# Mutations in a nanobody directed at a Stenotrophomonas CDI immunity protein

The target is a CDI immunity protein domain-containing protein from Stenotrophomonas.

Target sequence: MSDQLFGSWMDKRDSNWVVFAYFDWIYSSGMFIQMLECLSKRWGFGTDDVDCRFPDNNSFDVDDHFSGVEFSYGLMYDPDVVIVSDEEFGRYLDMACFKYIERTPGSAEYVRSMLSRNEPGNG

Starting nanobody (VHH), numbered sequentially: EVQLQASGGGLVQAGGSLRLSCAASGRTSSSRVMAWFRQAPGKEREFVTAILWSVGLTSYTDSVKGRFTISRDNAKNTVYLEMNSLKPEDTAVYYCATTSFRSGSSYLSDSGYDYWGQGTQVTVSS

In silico complex, binder last:
């Protein structure tokens, strides 16, 4: 519980539980800032167990041709996957950063500067 | 601009309860976080609680956890602070504030907020 940003707050009936599980895993692994630096540039970030990736419609790999932002959990065996809209992604990132700042107040200015780069509608 | 109107303060005995309201008006579309701060005589203004408006995610300072509850009413653009088990050390002027969240200082610091209400006095007698 103390190693999770969302933990018990998360509604287990939420169809986007994969997104919260991704952020909880990244946070508990000590990689929140590295993840934020990547996601703020729309660069993917993941581990052996979880992943977040963005579309690349210029890629030869057709699996990169999608709309939104993809989150995956349980990468080793039959992962759970969700794709959320860019607007939903922005809201989930706000939620994760809101909780992270609560836990790590000294990071607040840096975290908010990363969020300002990832403003929805500015591309 | 955003205008904030705080109300609901008063005098109450220790152990009692009060409910504060903060109604927002004006251009509220960028107000992602709404918060309560308080300032006791001779002290600096301190964070009490905040709510991330779009989803209802909350944060509380340790001294009020379990006793205070922040909530929202989207239809009225209003946040509430339900204060229970009040103590004399809760005596302060309570201010509501809002920020876009995506710029400036921490939402845990008063320097992180763009717009402020006038405050409402809460006095808890022993």

All structures and outcomes here come from computation, not from measurements of binding.

## CDR2 and CDR3 against the target's helices

The first candidate, A50M+L57M, alters CDR2, where Ala50 grazes target Phe98 and Leu57 lies against target Trp9, Met95, Phe98 and Lys99. The pair is predicted to be very harmful, and the starting design remains the reference. No reliable pose emerges. The longer side chains may crowd this patch, but their effects cannot be separated.

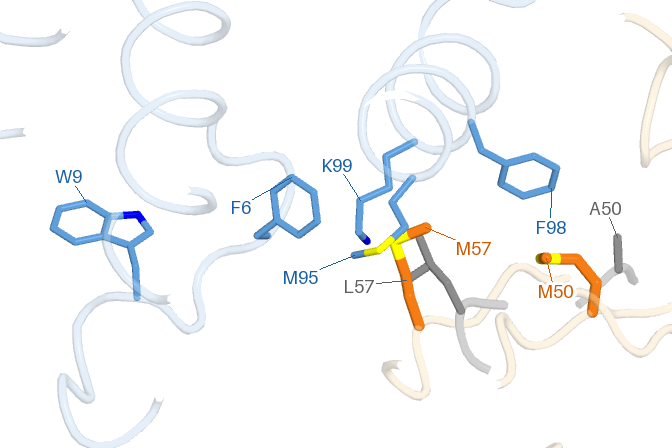
A50M+L57M near target Trp9, Met95 and Phe98, with old side chains in gray, new ones in orange and target residues in blue. In every panel, a dashed line is a polar contact in that particular model; the text follows the consensus of the predictions, so the two can differ.

R102M replaces a CDR3 arginine that forms salt bridges with target Asp94 and Glu119, hydrogen-bonds to the Gly90 backbone and touches Leu115. It is predicted to destabilize the complex. Methionine rests on target Leu115 and Ser116 but cannot pair with the acids, which probably explains the loss.

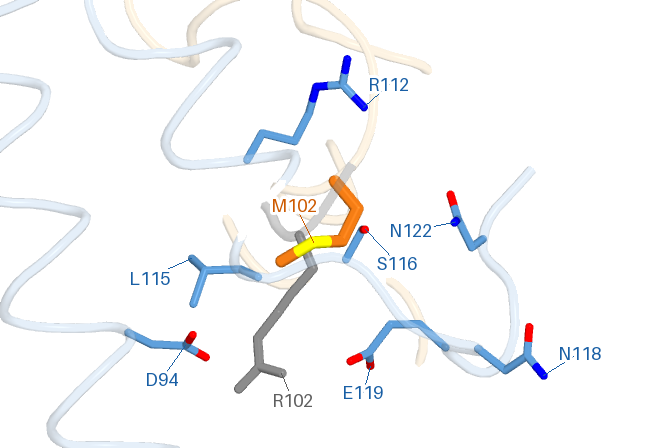
R102M with target Asp94, Leu115, Ser116 and Glu119.

R102S puts a short polar residue in place of the same salt-bridging arginine. This is predicted to be very harmful, leaving no dependable pose. Serine lacks both the charge and the nonpolar reach that methionine retains, which may be why it fares worse.

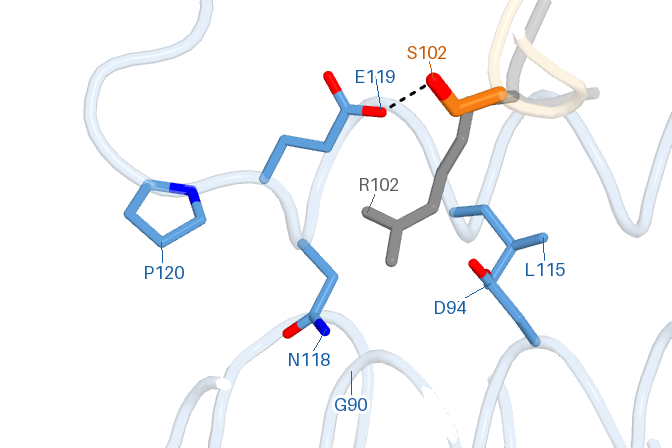
R102S near target Gly90, Asp94, Leu115 and Glu119.

T99S trims a CDR3 threonine that only brushes target Arg112. The mutation is predicted to be harmless but brings no gain, so it is not kept. Serine makes no lasting target contact, suggesting that the missing methyl group matters little.

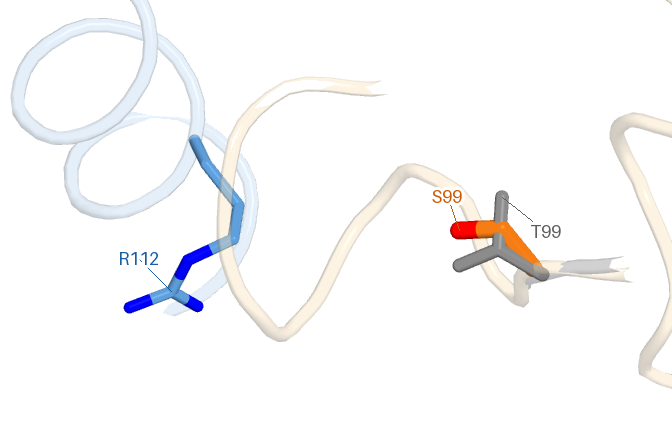
T99S beside target Arg112.

In F101K, lysine replaces a CDR3 ring that sits against target Asp94, Cys97, Phe98, Ile101 and Leu115, while its backbone hydrogen-bonds to Arg112. The change is predicted to be harmful. Lysine finds no consistent partner, and binder Val33 loses target Phe98. A charged side chain likely suits this mostly nonpolar patch poorly.

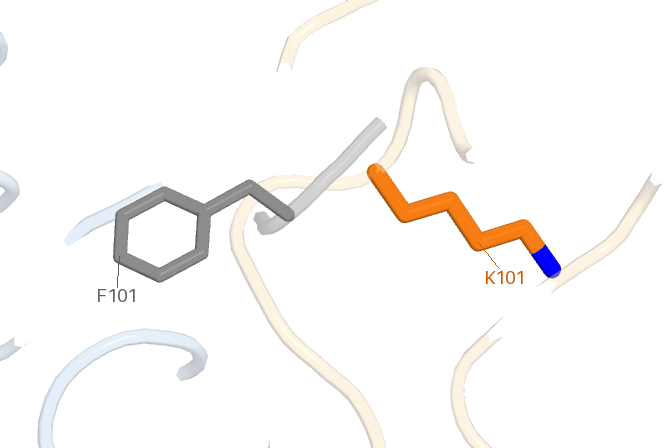
F101K, with the earlier binder laid onto the new pose and no target residue near enough to draw.

L52Y+S106G changes CDR2 Leu52, which contacts target Asp94, Met95 and Phe98, and CDR3 Ser106, which skims target Ile101, Ala108 and Arg112. Together they are predicted to destabilize the complex severely. The pose becomes uncertain. Tyrosine may be too bulky, or glycine may loosen the loop.

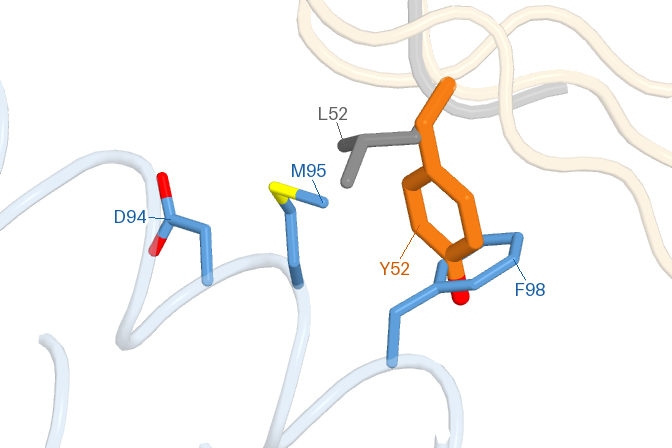
L52Y laid onto the reference pose near target Asp94, Met95 and Phe98.

L57Y+L108F makes two leucines aromatic: CDR2 Leu57, on the target patch around Met95 and Phe98, and CDR3 Leu108, on target Ile101 and Pro105. This candidate is predicted to be very harmful and yields no trustworthy pose. Either site may lack room for a rigid ring.

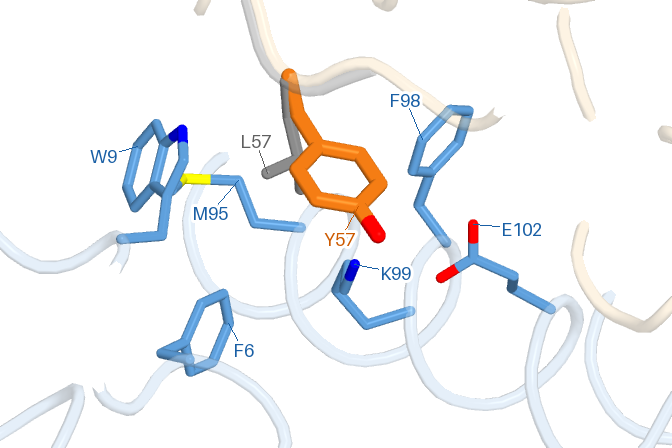
L57Y laid onto the reference pose near target Phe6, Trp9, Met95 and Phe98.

## The surface around target Asp94

R32Y exchanges a CDR1 arginine that forms a salt bridge with target Asp94. It is predicted to be helpful and becomes the reference. Tyrosine has no steady target contact in this model, but binder Ser31 now hydrogen-bonds to target Asp94 and binder Arg102 packs against that acid, while binder Val33 leaves target Phe98. The benefit may be indirect, as the contacts do not clearly explain it.

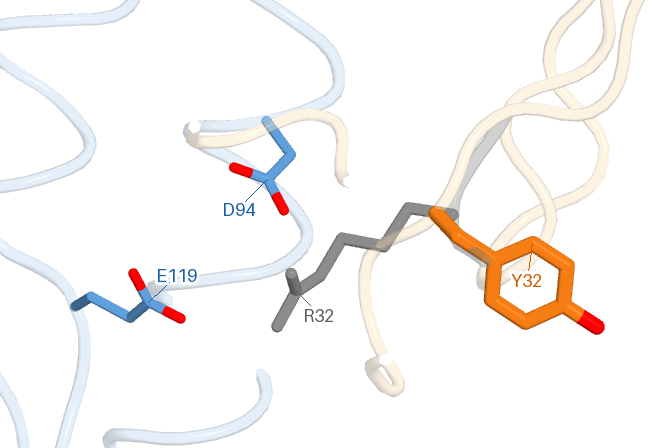
R32Y with target Asp94 and Glu119.

G104I adds a branched side chain to CDR3, where glycine hardly reaches target Arg112. The mutation is predicted to stabilize the complex and joins R32Y in the reference. Isoleucine settles on target Asp94 and Phe98, and the pose shifts. Binder Ala50 now packs against target Phe98, binder Leu57 reaches target Phe6, and the backbone of binder Thr58 hydrogen-bonds to target Lys99. Binder Ser31 and Leu52 let go of target Asp94. Added nonpolar packing around Phe98 plausibly outweighs the losses.

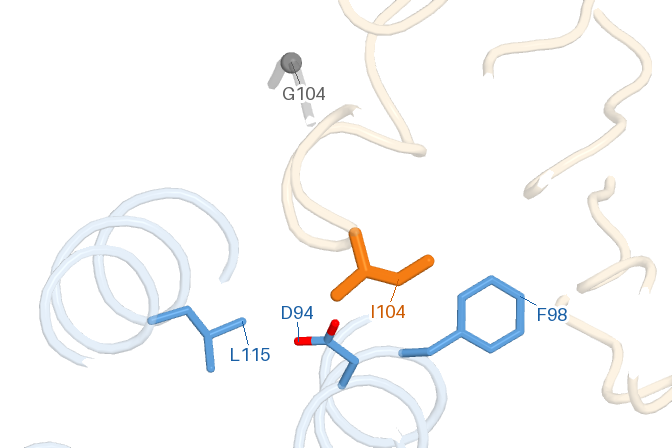
G104I with target Asp94, Phe98 and Leu115, the earlier binder laid onto the new pose.

L52M+F101L alters CDR2 Leu52, now resting on target Phe98, and CDR3 Phe101, which no longer holds a steady target contact. The combination is predicted to be helpful, and both mutations enter the reference. Binder Met52 spans target Met95 and Phe98, whereas binder Leu101 has no regular partner. Flexible methionine may fit this surface better, although neither mutation is tested alone.

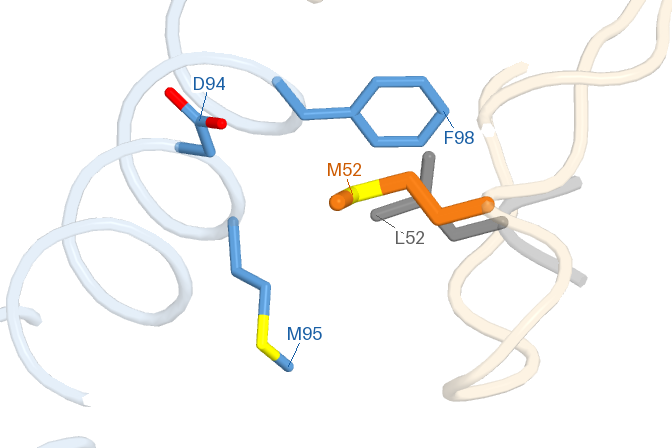
L52M with target Asp94, Met95 and Phe98.

I104G removes the CDR3 isoleucine, which at this point contacts target Asp94, Cys97, Phe98 and Leu115. The reversion is predicted to destabilize the complex greatly and is discarded. Glycine offers only a backbone hydrogen bond to target Arg112. The reference's hydrogen bond from binder Tyr32 to target Asp94 also disappears, as does the contact of framework Lys65 with target Glu102. Isoleucine thus appears to anchor the shifted pose.

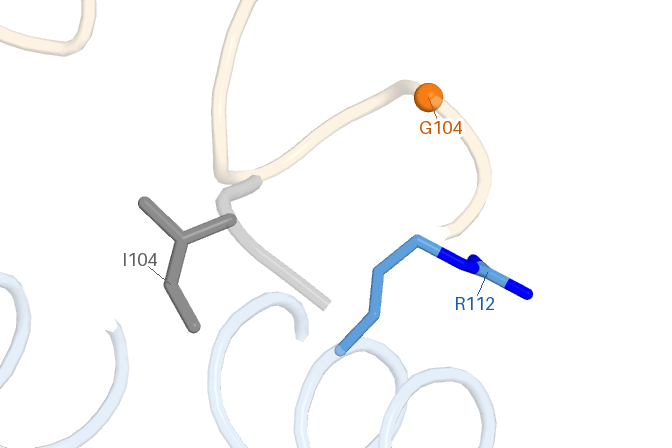
I104G with target Arg112, the earlier binder laid onto the new pose.

## CDR3 near target Ile101 and Pro105

Y107D replaces a CDR3 tyrosine that lies on target Phe98 and Ile101 and hydrogen-bonds to the backbone of Phe98 and to Glu102. It is predicted to be very harmful. Aspartate instead touches target Ala108 and forms a salt bridge with Arg112, while binder Leu57 loses target Phe6. The new ion pair apparently cannot make up for the ring's packing and hydrogen bonds.

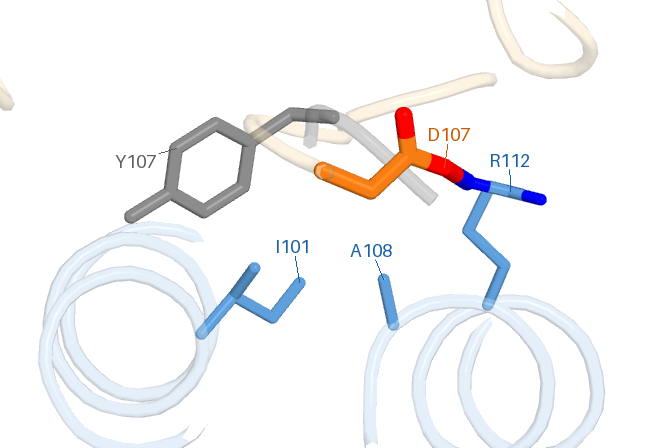
Y107D with target Ile101, Ala108 and Arg112, the earlier binder laid onto the new pose.

S106D+Y107D combines that tyrosine replacement with a second aspartate at binder Ser106, which has only a glancing contact with target Arg112. The pair is predicted to destabilize the complex strongly, and no convincing pose forms. Losing the tyrosine may be sufficient cause, and the extra negative charge offers no rescue.

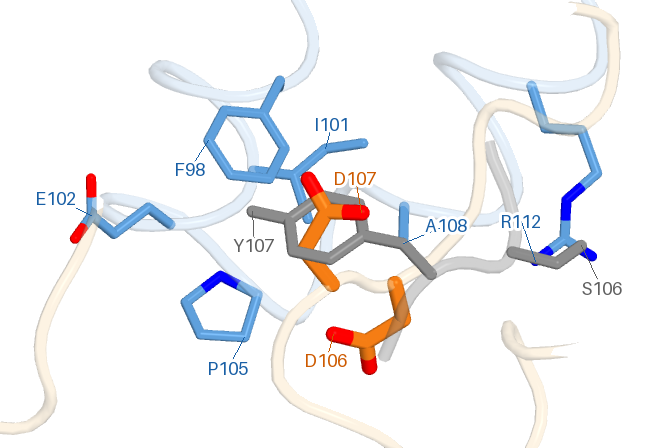
S106D+Y107D near target Phe98, Ile101, Glu102 and Arg112.

L108V shortens the CDR3 leucine that covers target Ile101 and Pro105. Though conservative, the mutation is predicted to be very harmful. The model gives no reliable pose. Valine may fall short of the target surface, or its branching next to the backbone may disturb the loop.

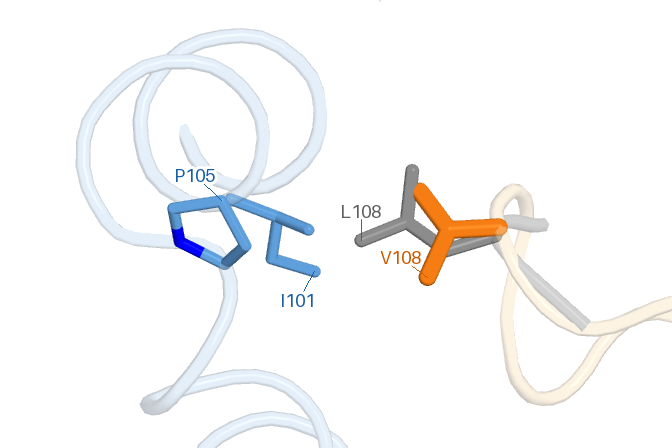
L108V laid onto the reference pose beside target Ile101 and Pro105.

Y107I substitutes an aliphatic side chain for the tyrosine that packs and hydrogen-bonds along target Phe98, Ile101 and Glu102. It is predicted to destabilize the complex substantially. Isoleucine still touches these residues, but without the hydrogen bonds. The pose moves, and the backbone of framework Tyr60 loses its bond to target Glu102. As with aspartate, the result suggests that this site needs tyrosine's ring and hydroxyl together.

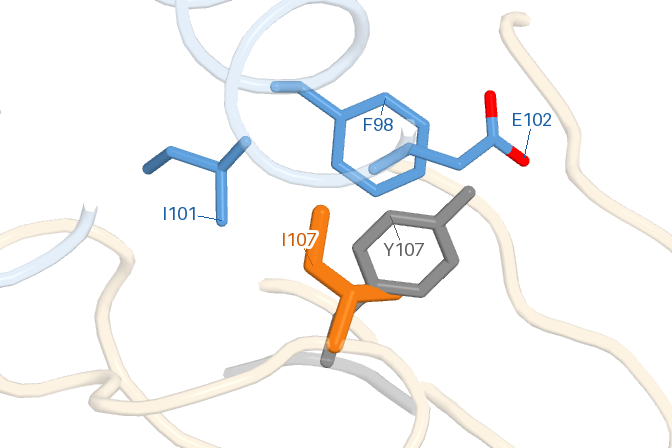
Y107I with target Phe98, Ile101 and Glu102, the earlier binder laid onto the new pose.

## CDR1 and CDR2 around target Phe98

Y32W enlarges the CDR1 tyrosine, which hydrogen-bonds to target Asp94 in the reference. The mutation is predicted to be very harmful. Tryptophan lies against target Phe98 and Arg112 in a shifted pose, and binder Tyr60 and Lys65 both lose target Glu102. The larger ring, lacking a hydroxyl, seems to favor a poorer arrangement.

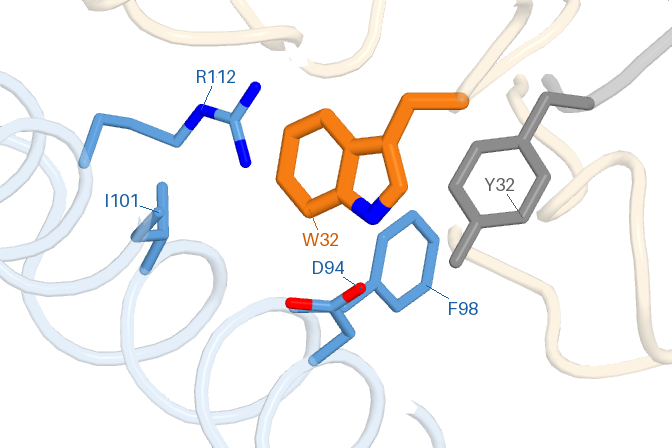
Y32W with target Asp94, Phe98, Ile101 and Arg112.

L57T+S59N changes CDR2 Leu57, which contacts target Phe6, Trp9, Met95, Phe98 and Lys99, and Ser59, which meets target Phe98 and Glu102. This candidate is predicted to destabilize the complex severely, with no credible pose. Threonine may be too small and polar for the patch, or asparagine may crowd its neighbors.

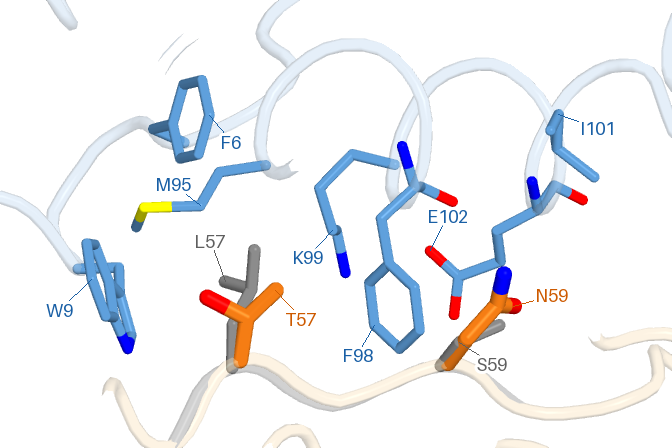
L57T+S59N laid onto the reference pose near target Phe6, Trp9, Phe98 and Glu102.

## The resulting interface

The best design carries R32Y+L52M+F101L+G104I. It is predicted to be far better than the starting nanobody, and its interface is modelled with confidence.

Final sequence: EVQLQASGGGLVQAGGSLRLSCAASGRTSSSYVMAWFRQAPGKEREFVTAIMWSVGLTSYTDSVKGRFTISRDNAKNTVYLEMNSLKPEDTAVYYCATTSLRSISSYLSDSGYDYWGQGTQVTVSS

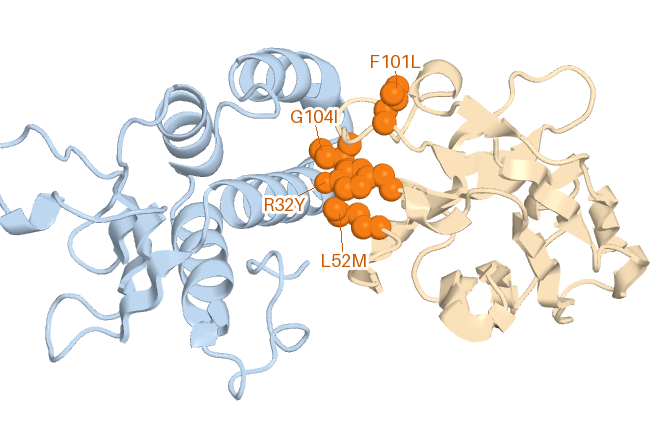
The final complex, with the target in pale blue, the binder in pale orange and side chains that differ from the start as orange spheres.

The predictions favor a binder that surrounds target Phe98 with closely fitting, mostly nonpolar side chains. In CDR3, the best-supported choices are isoleucine at 104, against target Cys97, Phe98 and Leu115; tyrosine at 107, combining packing with hydrogen bonds; and leucine at 108, over target Ile101 and Pro105. In CDR2, Met52 and Leu57 cover target Met95 and Phe98, alongside small Ala50 and Ser59, although the evidence for these comes only from paired mutations.

Around this core, the models favor polar partners for the target's acids. Binder Tyr32 hydrogen-bonds to target Asp94, and framework Tyr60 and Lys65 meet target Glu102. Binder Arg102, whose replacements fare worse in the starting pose, ends up paired with target Glu87.

The predictions argue against glycine at binder position 104, valine at 108, aspartate or isoleucine at 107, tryptophan at 32 and, in the starting pose, lysine at 101. Every candidate that replaces binder Leu57 or adds a ring to CDR2 also fares poorly, though always with a second mutation. Overall, they favor preserving the fit around target Phe98 over gaining a salt bridge at its expense.